Engineer: The target is an HPt domain-containing protein: MGLFEDLKQLDVDVDGGLKRIGGNEGLYKRLLNTFVKAMKAQQISPDFNTSDYEDVKEKAHAIKGTSGNLSITPVFEAYSQIMDLLRAEKPEEANEVLKKIIPVQDEIIACIEKYAE

The starting minibinder is: DEREFIERAVENDPDLVREVLVEEFARRDGESVEIEEFYALYKEEGGERAFEVYLKAPSGIYVLRFEVSEFVRLIRRVRRERQ

Modelled complex:
Amino acid sequence: MGLFEDLKQLDVDVDGGLKRIGGNEGLYKRLLNTFVKAMKAQQISPDFNTSDYEDVKEKAHAIKGTSGNLSITPVFEAYSQIMDLLRAEKPEEANEVLKKIIPVQDEIIACIEKYAE
Amino acid sequence: DEREFIERAVENDPDLVREVLVEEFARRDGESVEIEEFYALYKEEGGERAFEVYLKAPSGIYVLRFEVSEFVRLIRRVRRERQ
């Protein structure tokens, strides 16, 4: 019924995230709130310009790093794949991955915001 | 000891530590960062003593890892440069 249980149901590796920071639940919650702000600031349009995507690469790199640092596994894995595809100059395939992760990441964001009061 | 030195610097002179973190982030990643807050976490694994420092920035959360002796040297260097 709490934030961490709901996040685990969304495949977030909460136990791994807590372990990285010594079990400090308060700090993890504060970092999760920062993750939400960062995701909103780094939004990538699912119809980004496939002929000019350096800005998309920068945003995807930031999201990959932040999600990895918090053990938000679904987002980290998707944005790792997006980064690999963009570096391979396959922006259309990267966009396909992006379209699939957006509803998942939005669900994770909504979960965190539900408890942020 | 060196861990306590770092923890005292973080507590008593966070702006100095922030300067160290900004300089090291730029050196390692080639970009500037605006650090809103940071959290220095001591870790000891396999006899290796280190700090993992979580940086809260508008663009996201970054982590810099410092071996303890390295972190002490960096803090002392910046402190000397201010004087």

Analyst: However plausible, all structures and binding effects here are computed, not measured.

Engineer: The first round changes binder tyrosine 39 to leucine and isoleucine 61 to histidine. Tyr39 touches target Leu27. Ile61 sits against target Leu31, Thr34, Thr66 and Leu70, with backbone hydrogen bonds to Thr66 and Asn69. Does this weaken or strengthen the predicted association?

Analyst: It weakens it greatly, leaving no reliable pose. Histidine may be too polar for that largely nonpolar pocket, though either substitution could be responsible.

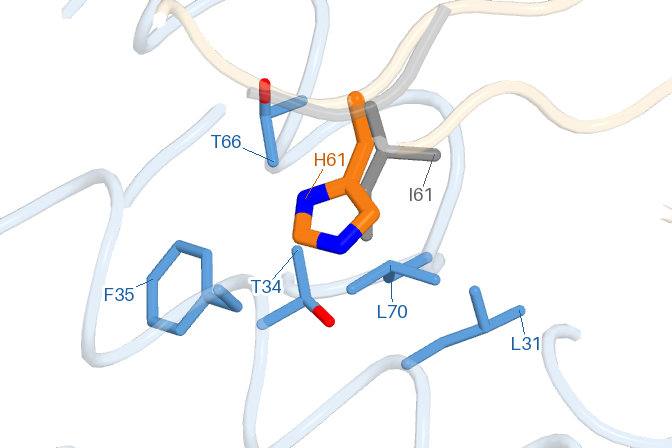
Isoleucine 61 to histidine, overlaid on the earlier pose, with the old side chain gray, the new orange, and target residues, including Leu31 and Leu70, blue. These views use one predicted model apiece and draw its polar contacts as dashes; the description keeps to bonds found in a majority of the models.

Engineer: Next come binder lysine 43 to methionine and isoleucine 61 to asparagine. Lys43 hydrogen-bonds to the backbone of target Arg20, and Ile61 fills the pocket. Is predicted affinity gained or lost?

Analyst: Much is lost, and the binder's placement becomes uncertain. Methionine cannot donate lysine's hydrogen bond, and burying asparagine is probably costly.

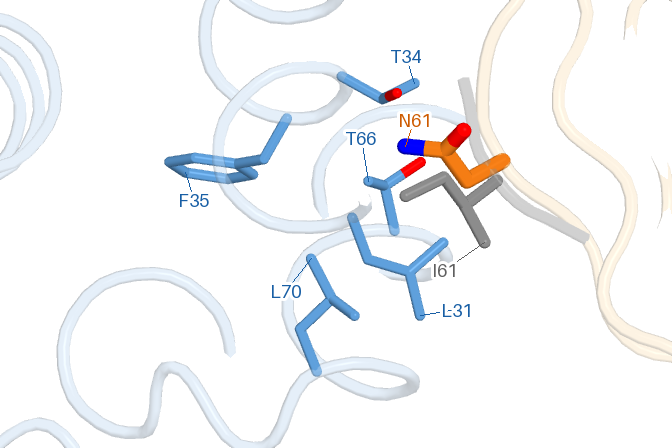
Isoleucine 61 to asparagine, overlaid on the earlier pose, near target Leu31 and Leu70.

Engineer: What about binder lysine 56 to serine with isoleucine 61 to tyrosine? Both old residues touch target Thr34. Is predicted binding stronger or weaker?

Analyst: Far weaker, with no dependable pose, so the starting design remains the parent. Tyrosine may be too bulky, but its effect isn't isolated.

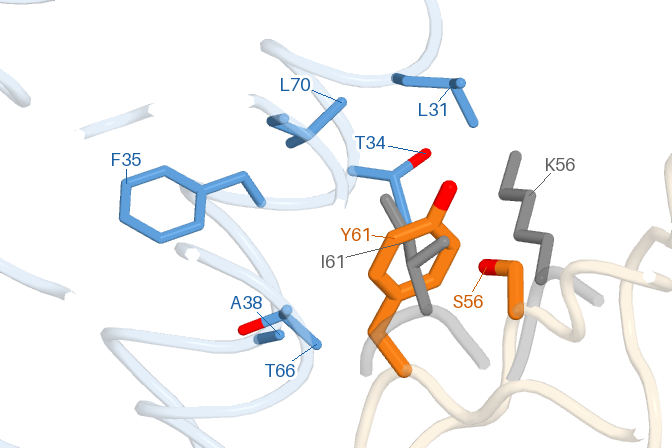
Isoleucine 61 to tyrosine and lysine 56 to serine, near target Leu31, Thr34 and Leu70.

Engineer: In the binder's loops, take glutamate 31 to arginine and serine 59 to threonine. Glu31 has no lasting contact, while Ser59 has a backbone hydrogen bond to target Gln42. Does the modelled association weaken or strengthen?

Analyst: It strengthens, and this becomes the parent. Arg31 hydrogen-bonds to target His61, while Thr59 keeps the backbone bond and also rests against Gln42. Either addition could explain the gain.

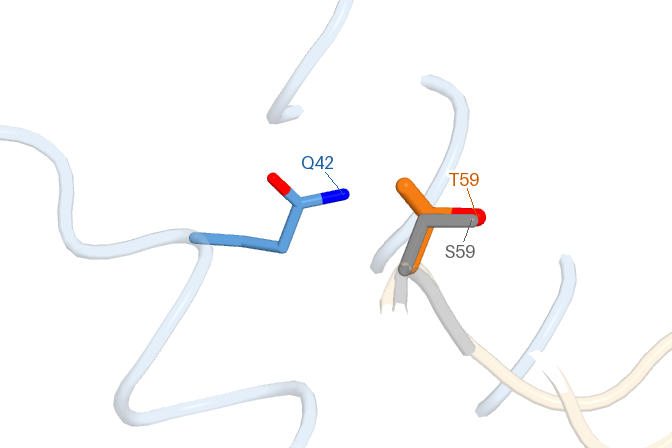
Serine 59 to threonine, beside target Gln42.

Engineer: Now binder tyrosine 39 to isoleucine and isoleucine 61 to glutamate, replacing the residues on target Leu27 and in the pocket. Does computed affinity rise or fall?

Analyst: It falls steeply, and no convincing pose emerges. Burying a charge among leucines is a likely penalty, and losing the aromatic ring may contribute.

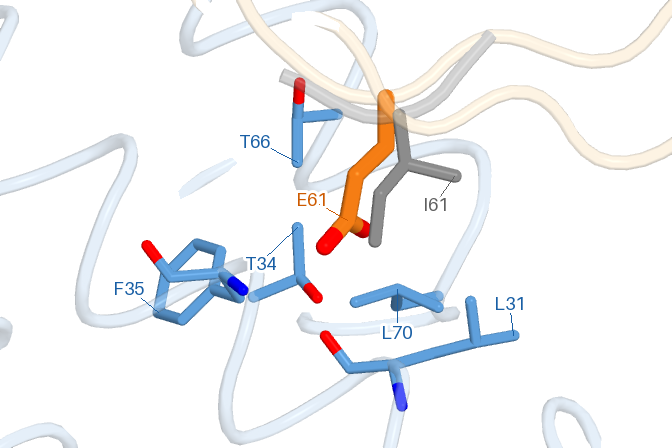
Isoleucine 61 to glutamate, overlaid on the earlier pose, near target Leu31 and Leu70.

Engineer: In the same pocket, is binder isoleucine 61 to valine predicted to bind more strongly or more weakly?

Analyst: More strongly, so it carries forward. Val61 keeps isoleucine's contacts. Binder Glu52 gains a salt bridge and Tyr54 a hydrogen bond, both with target Arg20, and binder Lys56 reaches target Leu31. Trimming a carbon may let the sheet settle more snugly.

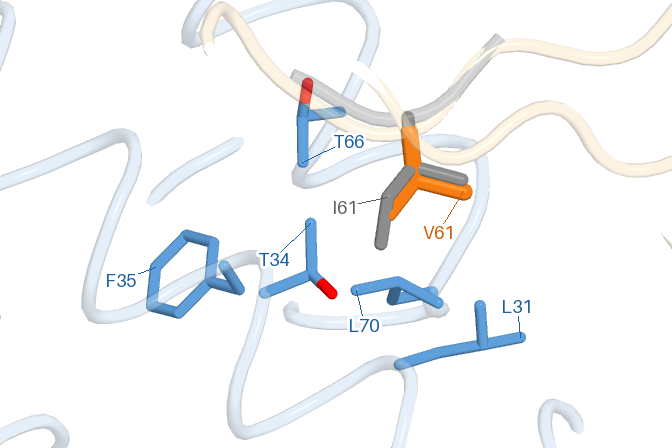
Isoleucine 61 to valine, among target Leu31, Thr34, Thr66 and Leu70.

Engineer: Binder tyrosine 42 to histidine changes a first-strand residue with no stable target contact. Does it weaken or strengthen the predicted association?

Analyst: Neither, and the parent stays. His42 doesn't engage the target either, which probably explains it.

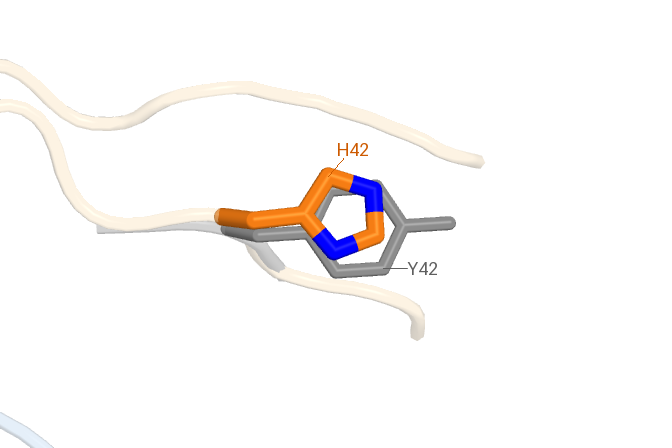
Tyrosine 42 to histidine, with no target residue close enough to show.

Engineer: On the binder's second strand, take tyrosine 54 to histidine and alanine 57 to tyrosine. Tyr54 contacts target Arg20, Ile21 and Leu31, and Ala57 grazes target Thr34. Is affinity expected to be gained or lost?

Analyst: Lost heavily, without a trustworthy pose. Histidine may cover that patch poorly, or the new tyrosine may crowd the interface.

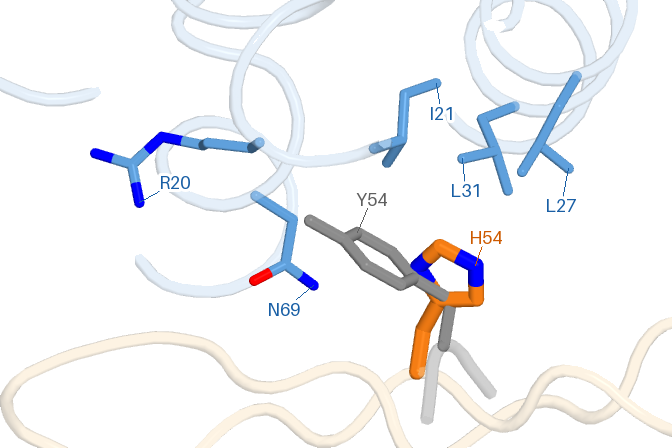
Tyrosine 54 to histidine, near target Arg20, Ile21 and Leu31.

Engineer: Next are binder glycine 60 to aspartate and valine 61 to methionine. Gly60 brushes target Thr34, Ala38 and Thr66, beside Val61's pocket. Is the modelled binding stronger or weaker?

Analyst: Far weaker, and the pose is unresolved. Both substitutions add bulk where room seems scarce.

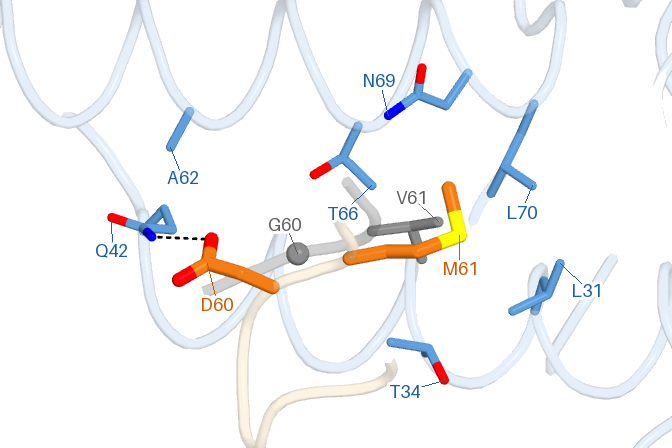
Valine 61 to methionine and glycine 60 to aspartate, near target Leu31, Thr34 and Thr66.

Engineer: Consider binder arginine 31 to alanine and lysine 56 to tyrosine. Arg31 bonds to target His61, and Lys56 touches target Leu31. Does the predicted association weaken or strengthen?

Analyst: It weakens sharply. Tyr56 lies against target Arg30, Leu31 and Thr34, and binder Tyr39 gains a hydrogen bond to Arg30. But Ala31 has no steady partner, and binder Val61 loses target Leu70. Those losses may outweigh the added contacts.

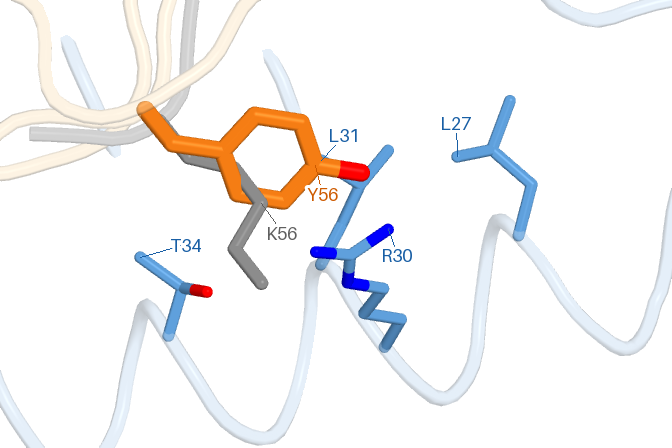
Lysine 56 to tyrosine, near target Arg30, Leu31 and Thr34.

Engineer: And binder lysine 56 to glutamate alone, again starting from the contact with target Leu31? Does it gain or lose predicted affinity?

Analyst: It gains, becoming the parent. Glu56 still touches Leu31, forms a salt bridge with target Arg30 and hydrogen-bonds to target Thr34. Binder Tyr39 also bonds to Arg30. A negative charge probably suits that arginine better than lysine's positive one.

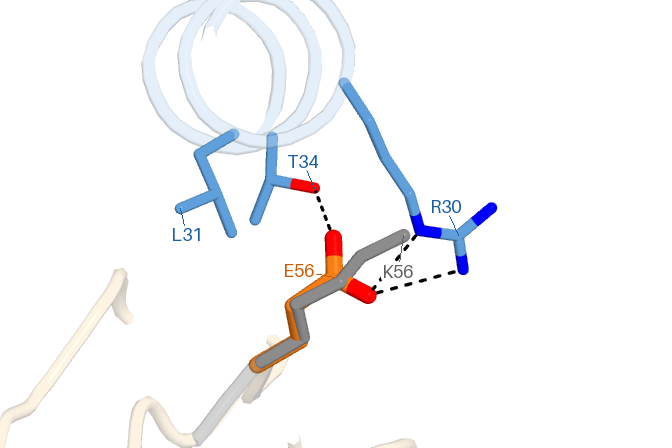
Lysine 56 to glutamate, near target Arg30, Leu31 and Thr34.

Engineer: Now binder aspartate 29 to glutamine and valine 63 to proline. Asp29, in a helix, hydrogen-bonds to target His61, and Val63 touches target Arg20 and Asn69. Is computed binding stronger or weaker?

Analyst: Weaker. Gln29 loses His61 and Pro63 keeps only Asn69. Binder Phe38 gains a backbone bond to target Arg30, but binder Tyr39 and Tyr54 lose their hydrogen bonds, and binder Arg31 its salt bridge with target Glu58. Proline may distort the third strand, though either substitution could matter.

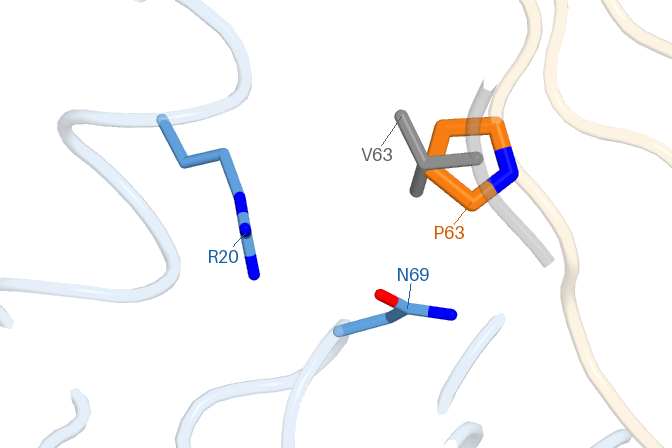
Valine 63 to proline, near target Arg20 and Asn69.

Engineer: Binder glycine 46 to lysine alters a loop residue with no persistent target contact. Does the modelled association weaken or strengthen?

Analyst: Neither, so it isn't kept. Lys46 finds no partner, and binder Arg31's salt bridge disappears at no evident cost.

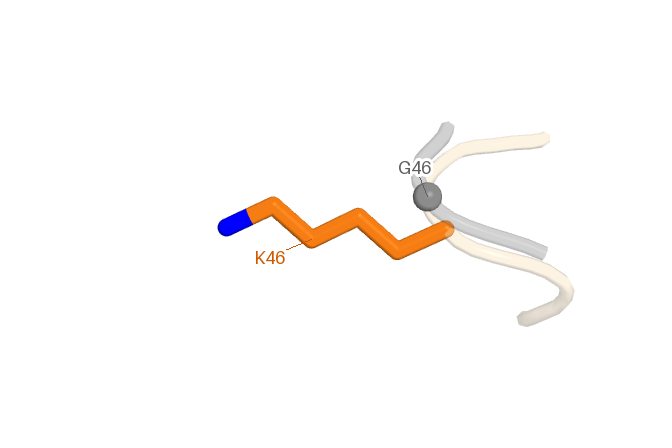
Glycine 46 to lysine, with no target residue nearby.

Engineer: Take binder tyrosine 54 to phenylalanine. Tyr54 hydrogen-bonds to target Arg20 and lies against it, Ile21 and Leu31. Is predicted affinity gained or lost?

Analyst: It is roughly conserved, and the parent stands. Phe54 keeps the packing without the hydrogen bond, and binder Arg31's bridge lapses. The ring seems to matter more than the hydroxyl.

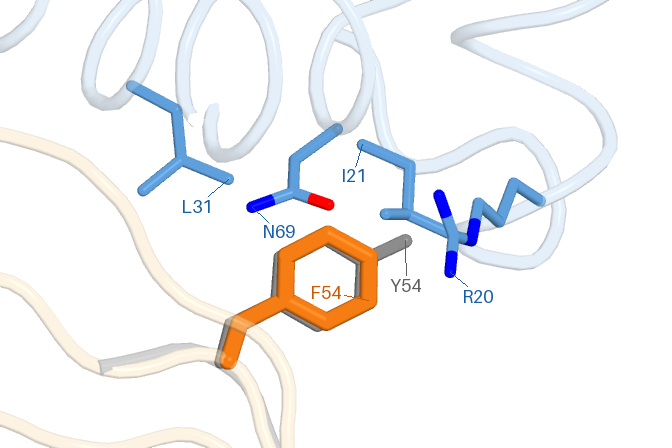
Tyrosine 54 to phenylalanine, near target Arg20, Ile21 and Leu31.

Engineer: Combining binder glycine 46 to lysine with tyrosine 54 to phenylalanine changes both that free loop and that packed ring. Is predicted binding stronger or weaker?

Analyst: About on par with the parent, which stays. Lys46 remains unengaged, Phe54 touches target Arg20 and Ile21 but not Leu31, and the same bridge goes. The remaining packing apparently suffices.

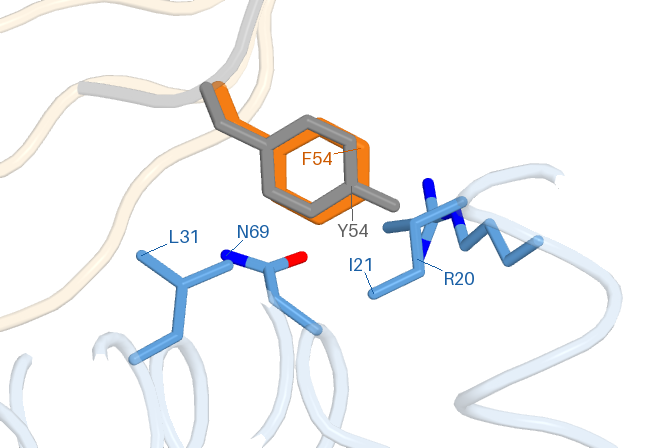
Tyrosine 54 to phenylalanine in the combined variant, near target Arg20 and Ile21.

Engineer: On the current parent, does binder tyrosine 42 to histidine, still without a steady contact, weaken or strengthen the computed association?

Analyst: Neither, and it isn't adopted. His42 stays uninvolved, yet binder Glu52 and Tyr54 lose hold of target Arg20. The contacts don't explain why that costs so little.

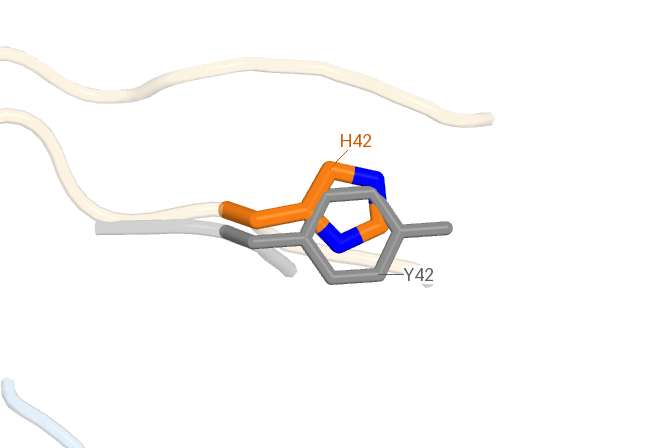
Tyrosine 42 to histidine, with no target residue in range.

Engineer: What about binder tyrosine 42 to histidine with glutamate 44 to valine? Neither old residue steadily touches the target. Does expected affinity rise or fall?

Analyst: It holds about level, leaving the parent unchanged. Neither new residue engages. The salt bridges to target Arg20 and Glu58 go, as does binder Tyr54's packing against Arg20, suggesting these are dispensable.

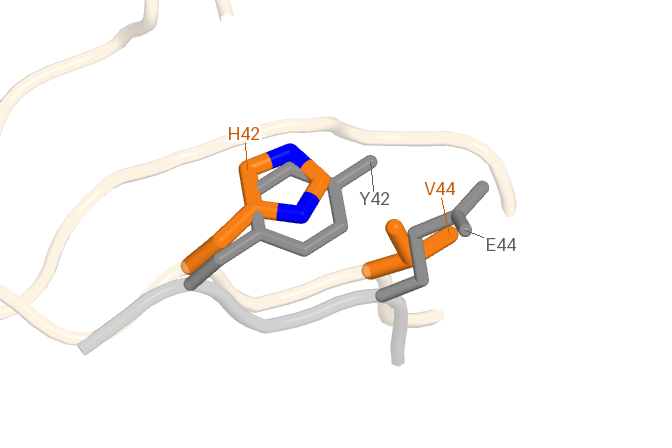
Tyrosine 42 to histidine and glutamate 44 to valine, with no target residue nearby.

Engineer: Take binder leucine 41 to glutamine and valine 61 to alanine. Leu41 covers target Ile21 and Leu27, and Val61 occupies the pocket. Is predicted binding stronger or weaker?

Analyst: Far weaker. Gln41 touches Ile21 and bonds to its backbone but leaves Leu27. Ala61 keeps target Leu31 and Leu70 but no longer packs against Thr34 or Thr66. Other contacts rearrange, and the bridges to target Arg20 and Glu58 vanish. Reduced nonpolar packing at either position is a plausible cause.

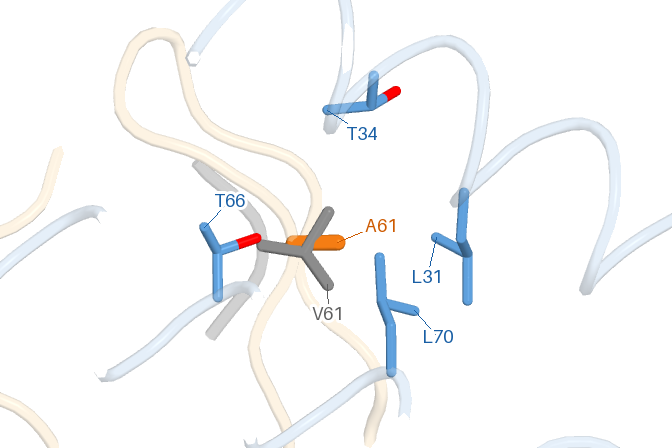
Valine 61 to alanine, among target Leu31, Thr34, Thr66 and Leu70.

Engineer: Which design comes out best?

Analyst: The one carrying glutamate 31 to arginine, lysine 56 to glutamate, serine 59 to threonine and isoleucine 61 to valine, predicted to bind far better than the start: DEREFIERAVENDPDLVREVLVEEFARRDGRSVEIEEFYALYKEEGGERAFEVYLEAPTGVYVLRFEVSEFVRLIRRVRRERQ

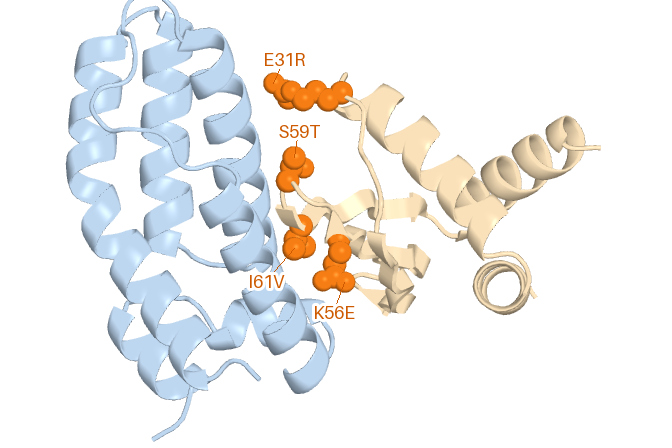
The final complex, with the target pale blue, the binder pale orange and the substituted side chains as orange spheres.

Engineer: What does this target want from a binder?

Analyst: The predictions favor a sheet laying nonpolar side chains across the target's helices. Binder position 61 prefers a compact, branched residue, valine over isoleucine, for the pocket by target Leu31 and Leu70. Binder Tyr39, Leu41 and a tyrosine or phenylalanine at 54 cover target Ile21, Leu27 and Leu31, with binder Val63 alongside.

Around that core, they favor glutamate at binder 56, facing target Arg30. Binder Arg31 and Thr59, reaching target His61 and Gln42, are favored as a pair. The substitutions at binder 42, 44 and 46 make little difference.

They disfavor polar, charged, bulky or very small residues at 61, proline at 63, and giving up the nonpolar cover at 39, 41 or 54, though each of those warnings rests on paired substitutions.